Interviewer: The target is a DUF3828 domain-containing protein from Rhodobacterales.

Target sequence: MKYSPIALSLFFWGSLGLGTANAQGVMFEYFATLSPRDTYSSEGVALNSVCAIVQQDRANVHRFGNPDGEEPDPFFTTSERRAMIQGKCDYDRTHHTVDRIRNRVIGFVFVRVYGSGGQVSRVEIQEAAG

Starting binder sequence: MSEEEMLKLLRKFLLEVMEQVKKVFGELSEEERKEFISGVVKKFIEIKKLFKSEKQFKIFKDQAIKMFKRASKFSDVFADFAKDFIKAVEDV

Predicted starting complex, target first:
């Protein structure tokens, strides 16, 4: 399969990258490293879903000293806001699993949070590196 | 630019580059990889022009490199890209 030299093309970003129009319904977005640490609650209880791990990741960033040195987000700063993640995660369930995160097989993700009026409607998780 | 604006620009840059690396970089010849890196660096230089200070751009650059290094731990193709990119922007 022959590819065009995409590197000579600057078409997928413009000079106005700072003036981002919100994609419809997107509140904010961030990169995260879901690590084995994130697979346990703050009380040391093993977490059983990727969505719970995403919530714990934000707690570790905002409340527990950001031990993995991750990008902060502007919203999940309180436990009440982090709880809005529960039940809202949208991801490829065959690729993102608790075991693969715990064993460091995957974990570098891009998270896009949808909603309005301070309410979260969907938390989209996609593999950033793989 | 504000910190929030810088972070939005960083995410856009990273996401777009990472998507292209996932789609094509592993299939590229050595010469095509050099052209790919050159194009990404050219974009990176265009982004530099948006910053009022070298200090603020340094923060952006350091964050981009940090994120590419994190991604490289999960993908050999991306590790190859990150190595070449980091070398190429050393003086930018």
């Amino acid at each position: 399969m022959k590819y065009s030299p995409i590197a000579l093309s600057l078409f997928f970003w413009g000079s106005l990258g700072l003036g981002t129009a919100n994609a419809q319904g997107v509140m904010f977005e961030y990169f995260a490293t879901l690590s084995p640490r994130d697979t346990y609650s703050s009380e040391g209880v093993a977490l059983n879903s990727v969505c719970a791990i995403v919530q714990q990741d934000r707690a570790n960033v905002h409340r527990f000293g950001n031990p993995d040195g991750e990008e902060p987000d502007p919203f999940f700063t309180t436990s009440e806001r982090r709880a809005m993640i529960q039940g809202k995660c949208d991801y490829d369930r065959t690729h993102h699993t608790v075991d693969r995160i715990r064993n460091r097989v995957i974990g570098f993700v891009f998270v896009r949070v949808y909603g309005s009026g301070g309410q979260v409607s969907r938390v989209e998780i996609q593999e950033a590196a793989g | 630019m504000s910190e929030e604006e810088m972070l939005k620009l960083l995410r856009k840059f990273l996401l777009e580059v990472m998507e292209q690396v996932k789609k094509v970089f592993g299939e590229l010849s050595e010469e095509e990889r050099k052209e790919f890196i050159s194009g990404v660096v050219k974009k990176f230089i265009e982004i530099k022009k948006l910053f009022k200070s070298e200090k603020q751009f340094k923060i952006f650059k350091d964050q981009a490199i940090k994120m590419f290094k994190r991604a490289s731990k999960f993908s050999d193709v991306f590790a190859d890209f990150a190595k070449d990119f980091i070398k190429a922007v050393e003086d930018v």

Designer: Every structure and binding effect here is inferred by computation, not measured.

Interviewer: The first trial changes the binder from F to Q at position 78. What happens?

Designer: Computed binding goes up, and this becomes the incumbent. F78, on helix 4, has no consistent partner. Glutamine rests against target A129 and hydrogen-bonds to its backbone, which phenylalanine's ring cannot do. That probably explains the gain.

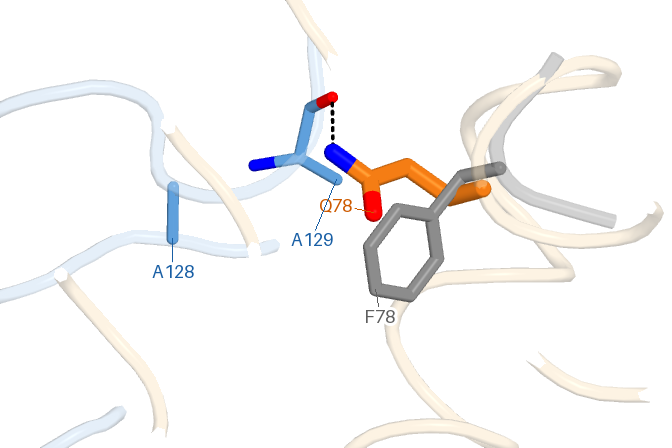
F to Q at position 78 near target A128 and A129, with the old side chain gray, the new one orange and target residues blue. Each close-up shows one of several predicted models, with close polar atoms joined by dashes; a bond that most other predictions lack is treated as absent in the text.

Interviewer: What about L to A at position 15?

Designer: It is inferior by the score. From helix 1, leucine reaches target strand residues F31 and F110, whereas alanine only grazes F31. Those rings seem to need a larger nonpolar partner.

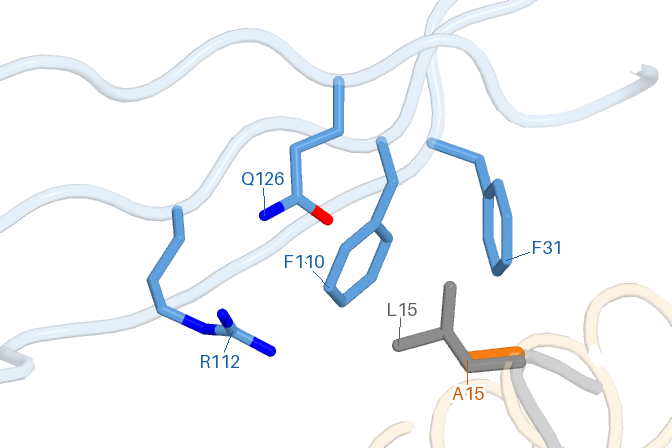
L to A at position 15, with target F31 and F110.

Interviewer: And E to T at position 16, with R to K at position 70?

Designer: Computed binding holds about level, so the incumbent stays. On helix 3, lysine preserves arginine's hydrogen bonds to the backbone of target D68 and G69 and its contact with target F108, suggesting that either long donor serves. T16 finds target S15 and L16, while binder S75 loses target A129.

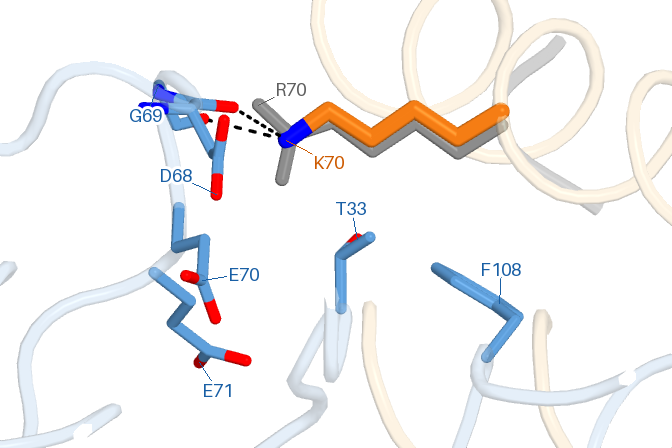
R to K at position 70, with target D68, G69 and F108.

Interviewer: How does R to W at position 11 fare with R to L at position 70?

Designer: Computed binding goes down sharply, and the binder shifts. W11 lies against target E29 and F31 but lacks arginine's salt bridge to target E71 and its contact with F110. L70 still meets target F108, but its side chain cannot hydrogen-bond to the target loop. Either polar loss could matter.

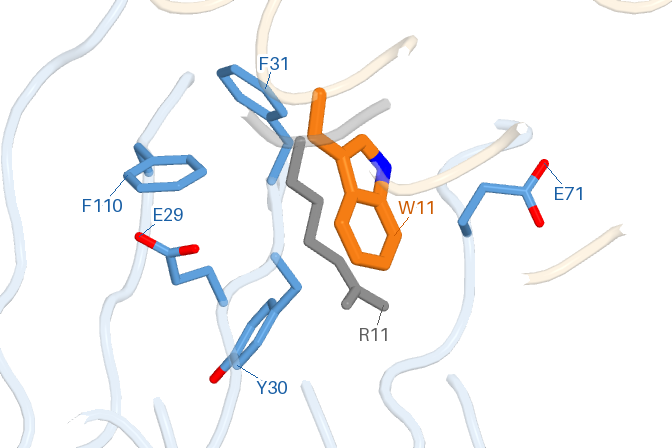
R to W at position 11, with target E29, F31, E71 and F110.

Interviewer: Next is K to P at position 8, with E to R at position 16.

Designer: By the score, that pair is inferior. Position 8 trades a faint contact with target N22 for one with T20, and R16 merely brushes target F11 and L16. Binder S75 loses target A129. Proline may disturb helix 1, though its effect is not isolated.

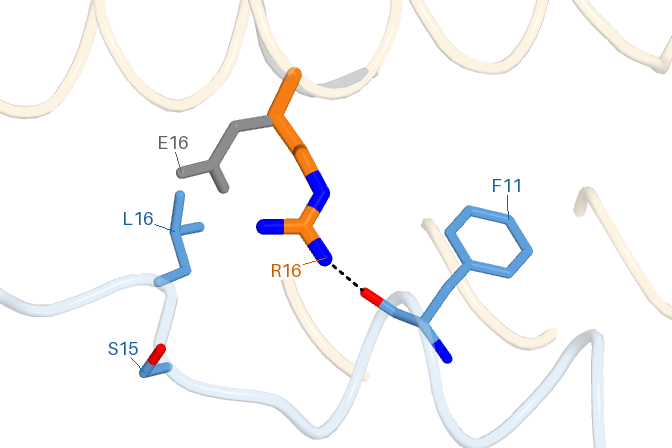
E to R at position 16, with target F11 and L16.

Interviewer: What does F to H at position 74 do?

Designer: It sends computed binding down. F74, on helix 3, sits against target T33, I106, G107 and F108. Histidine loses T33, and its smaller, more polar ring probably suits this largely nonpolar patch less well.

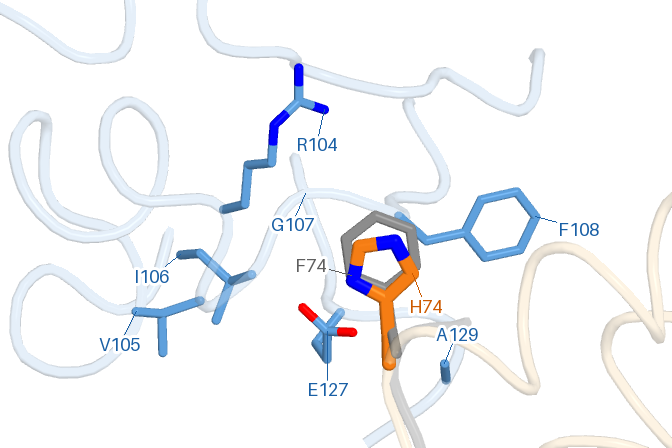
F to H at position 74, with target I106, G107 and F108.

Interviewer: Suppose that change comes with E to I at position 46?

Designer: The result is also inferior to the incumbent by the score. H74 now retains only target G107 and F108. Position 46, on helix 2, has no lasting contact either way, and a new contact between binder V17 and target F12 apparently does not compensate.

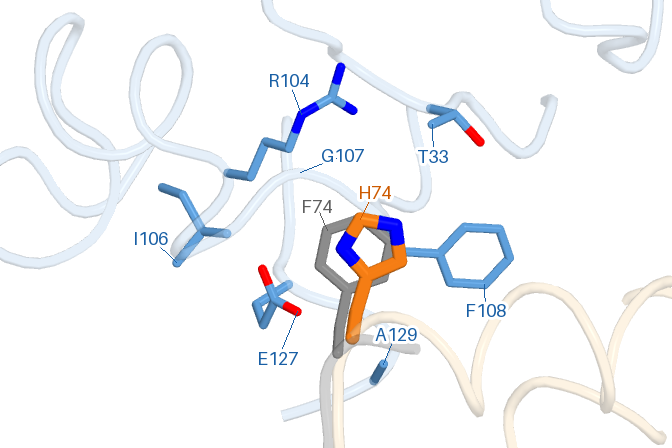
F to H at position 74, with target T33, I106, G107 and F108.

Interviewer: What about L to W at position 14, plus E to Y at position 32?

Designer: Computed binding goes far down, and no reliable placement emerges. In the incumbent, L14 leans on target F31, while E32 on helix 2 just skims target Y3. Tryptophan may be too bulky beside F31, but the changes cannot be separated.

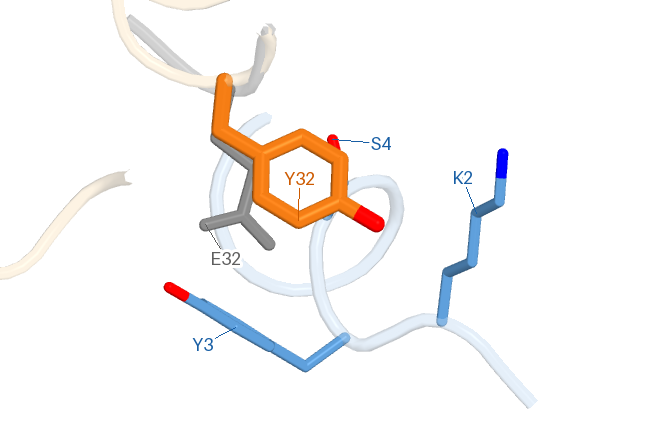
E to Y at position 32, with target K2, Y3 and S4.

Interviewer: And L to F at position 50, with F to L at position 74?

Designer: That is far inferior by the score, with the binder's position uncertain. L50, on helix 2, hardly reaches target L18, whereas F74 covers a broad patch. Losing that ring is a plausible cause, though the added bulk at 50 may contribute.

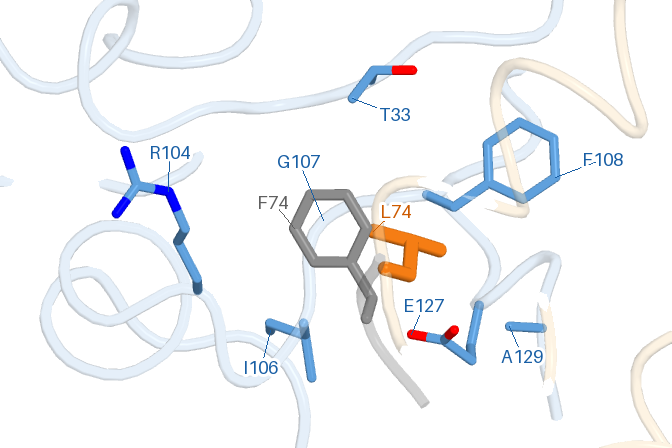
F to L at position 74, with target T33, I106 and F108.

Interviewer: Take L to I at position 9, with E to A at position 46.

Designer: Computed binding is essentially unchanged, and neither change is kept. Position 9 gives up a glancing contact with target G17, position 46 remains unengaged, and binder S75 loses target A129. Both changed sites look peripheral.

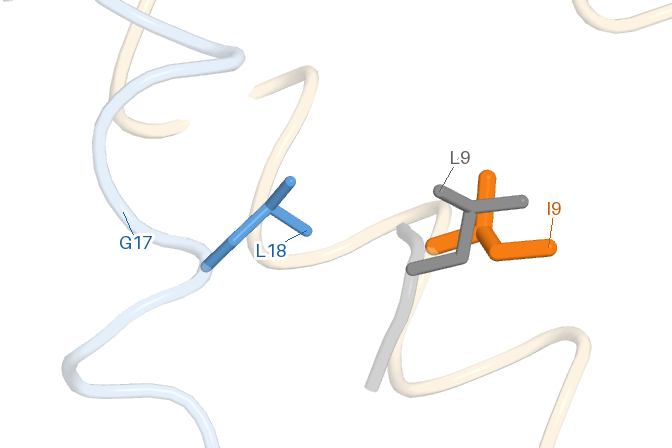
L to I at position 9, with target G17 and L18.

Interviewer: What comes of K to T at position 22?

Designer: It roughly ties by the score, so lysine stays. This helix 1 position meets target G130 either way, and its hydrogen bond moves from the backbone of target E127 to that of A129, apparently an even exchange.

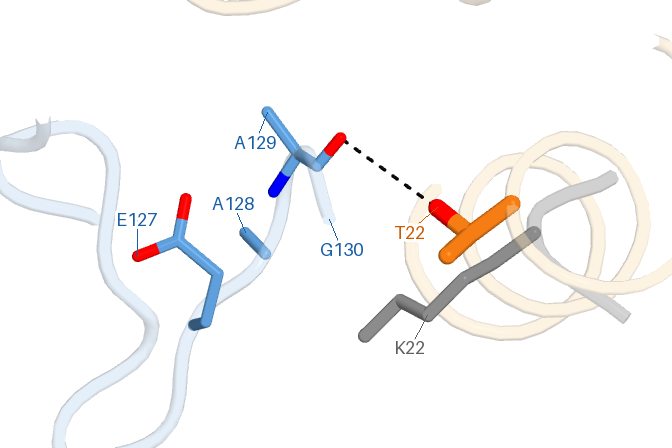
K to T at position 22, with target E127, A129 and G130.

Interviewer: How about L to Q at position 14, with F to D at position 74?

Designer: Computed binding goes down steeply, leaving no trustworthy arrangement to inspect. The nonpolar partners of target F31 and of the patch around F108 become polar or charged. Burying such groups is probably costly, though each one's share is unknown.

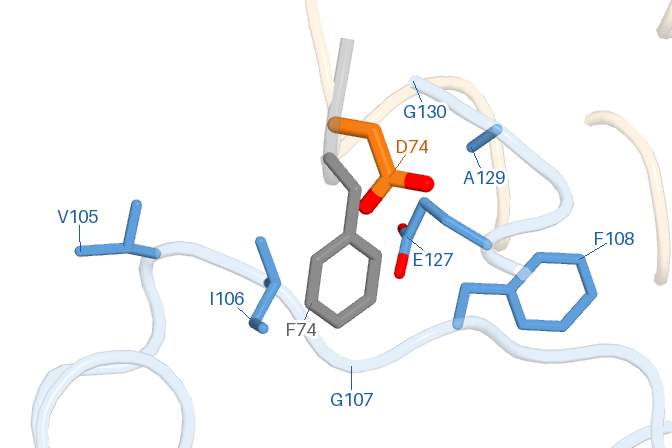
F to D at position 74, laid onto the earlier design's pose, with target I106, G107 and F108.

Interviewer: And E to Q at position 35, with K to R at position 43?

Designer: There is little movement in computed binding, and the incumbent stands. Both sit on helix 2. Q35 gains target P5, while R43 keeps target L16 but lets go of F12. These differences may cancel or simply be minor.

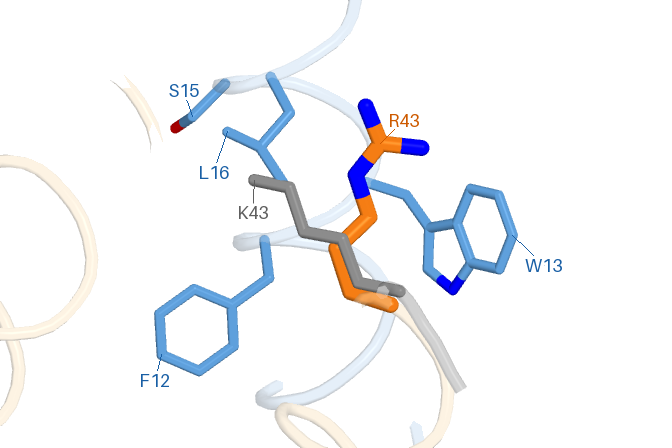
K to R at position 43, with target F12 and L16.

Interviewer: What about M to Y at position 1?

Designer: Tyrosine is inferior by the score. Neither residue at this terminal loop position holds a target contact, and binder E16 even gains target F11. The contacts do not explain the decline.

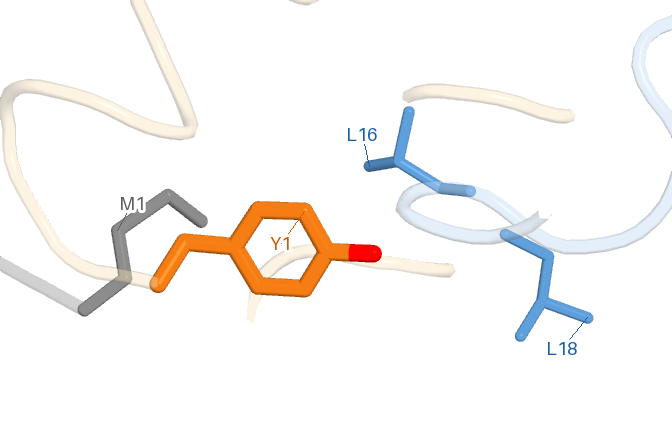
M to Y at position 1, with target L16 and L18.

Interviewer: Then K to M at position 23, with K to E at position 43?

Designer: Computed binding goes down. Position 23, on helix 1, has no regular partner in either form. E43 keeps target F12 but loses L16. The shorter side chain or the pair's loss of positive charge might be responsible.

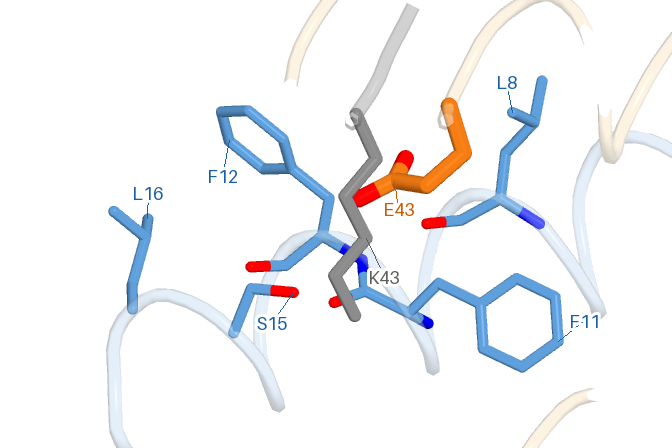
K to E at position 43, with target F12 and L16.

Interviewer: What happens with M to L at both positions 18 and 67?

Designer: The pair is superior by the score and joins Q78 in the incumbent. On helix 1, L18 keeps target A128 but loses F108, while L67 on helix 3 retains target F31 and F108. Binder F74 gains target R104, and binder K22 loses its hydrogen bond to target E127. Less flexible leucines may settle more readily here, but the contacts offer no clear explanation.

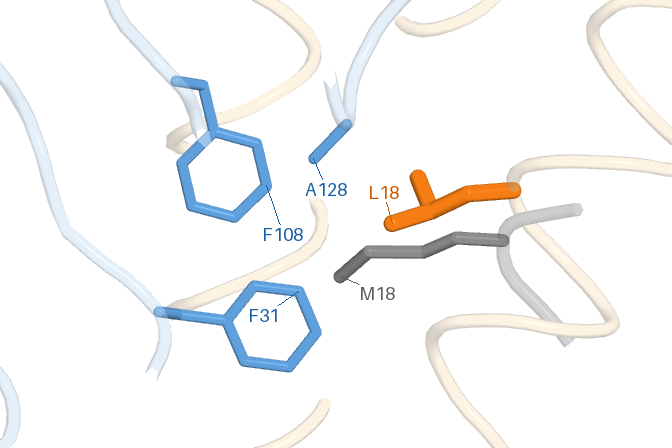
M to L at position 18, with target F31, F108 and A128.

Interviewer: And R to H at position 11, with Q to R at position 63?

Designer: Computed binding goes up, so both carry forward. Histidine keeps arginine's contacts with target E29, F31 and F110, and replaces the salt bridge to E71 with close contact and a hydrogen bond. Binder L18 gains target F31, and binder F36 gains target L8. A compact polar ring may suit this aromatic and acidic site. Position 63, on helix 3, has no stable contact before or after, but could contribute indirectly.

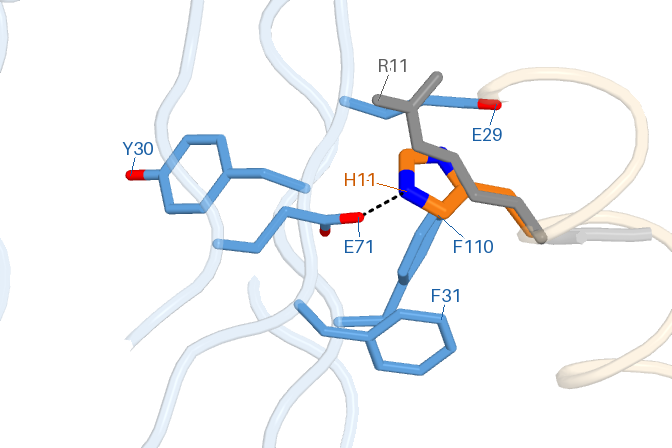
R to H at position 11, with target E29, F31, E71 and F110.

Interviewer: What about E to S at position 16, with Q to L at position 78?

Designer: That trial is inferior by the score. Serine keeps target W13 but loses F12, and leucine touches target A129 without the backbone hydrogen bond. Binder L18, K22 and L28 also lose target F31, G130 and Y3, respectively. This fits a useful role for Q78's hydrogen bond without isolating it.

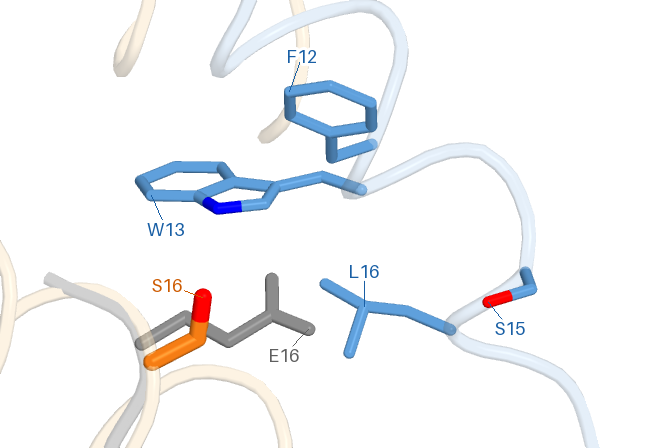
E to S at position 16, with target F12 and W13.

Interviewer: Which design is best overall?

Designer: The incumbent carrying H11, L18, R63, L67 and Q78, which is far superior to the start by the score and has a confidently predicted interface.

Its sequence: MSEEEMLKLLHKFLLEVLEQVKKVFGELSEEERKEFISGVVKKFIEIKKLFKSEKQFKIFKDRAIKLFKRASKFSDVQADFAKDFIKAVEDV

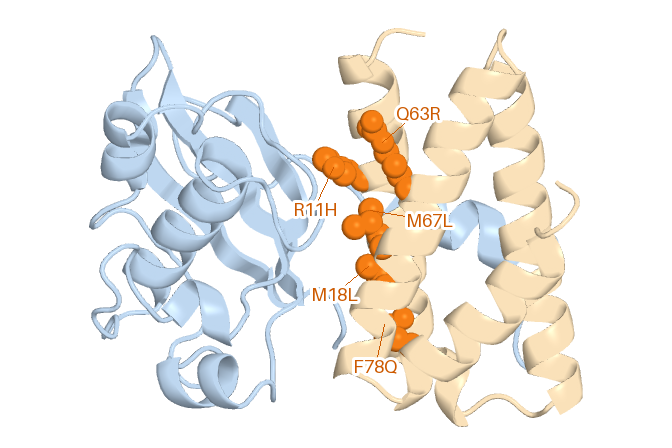
The whole final complex, with the target pale blue, the binder pale orange and side chains that differ from the start as orange spheres.

Interviewer: What does this target want from a binder?

Designer: The predictions favor nonpolar cover for target F31, F108 and F110, supplied by binder L14, L15, L18, L67 and A71, with phenylalanine at binder position 74 spanning target T33 and I106 through F108.

Around that core, they favor hydrogen-bonding side chains: binder H11 for target E71, Q78 for the backbone of target A129, and arginine or lysine at 70 for the backbone of target D68 and G69. Binder positions 9, 22, 35 and 46 appear more tolerant.

They disfavor shrinking binder L15 or replacing F74. On the less certain evidence of paired changes, they also argue against bulky or polar residues at 14, proline in helix 1, glutamate at 43, and trading the polar contacts at 11, 70 and 78 for hydrophobic ones.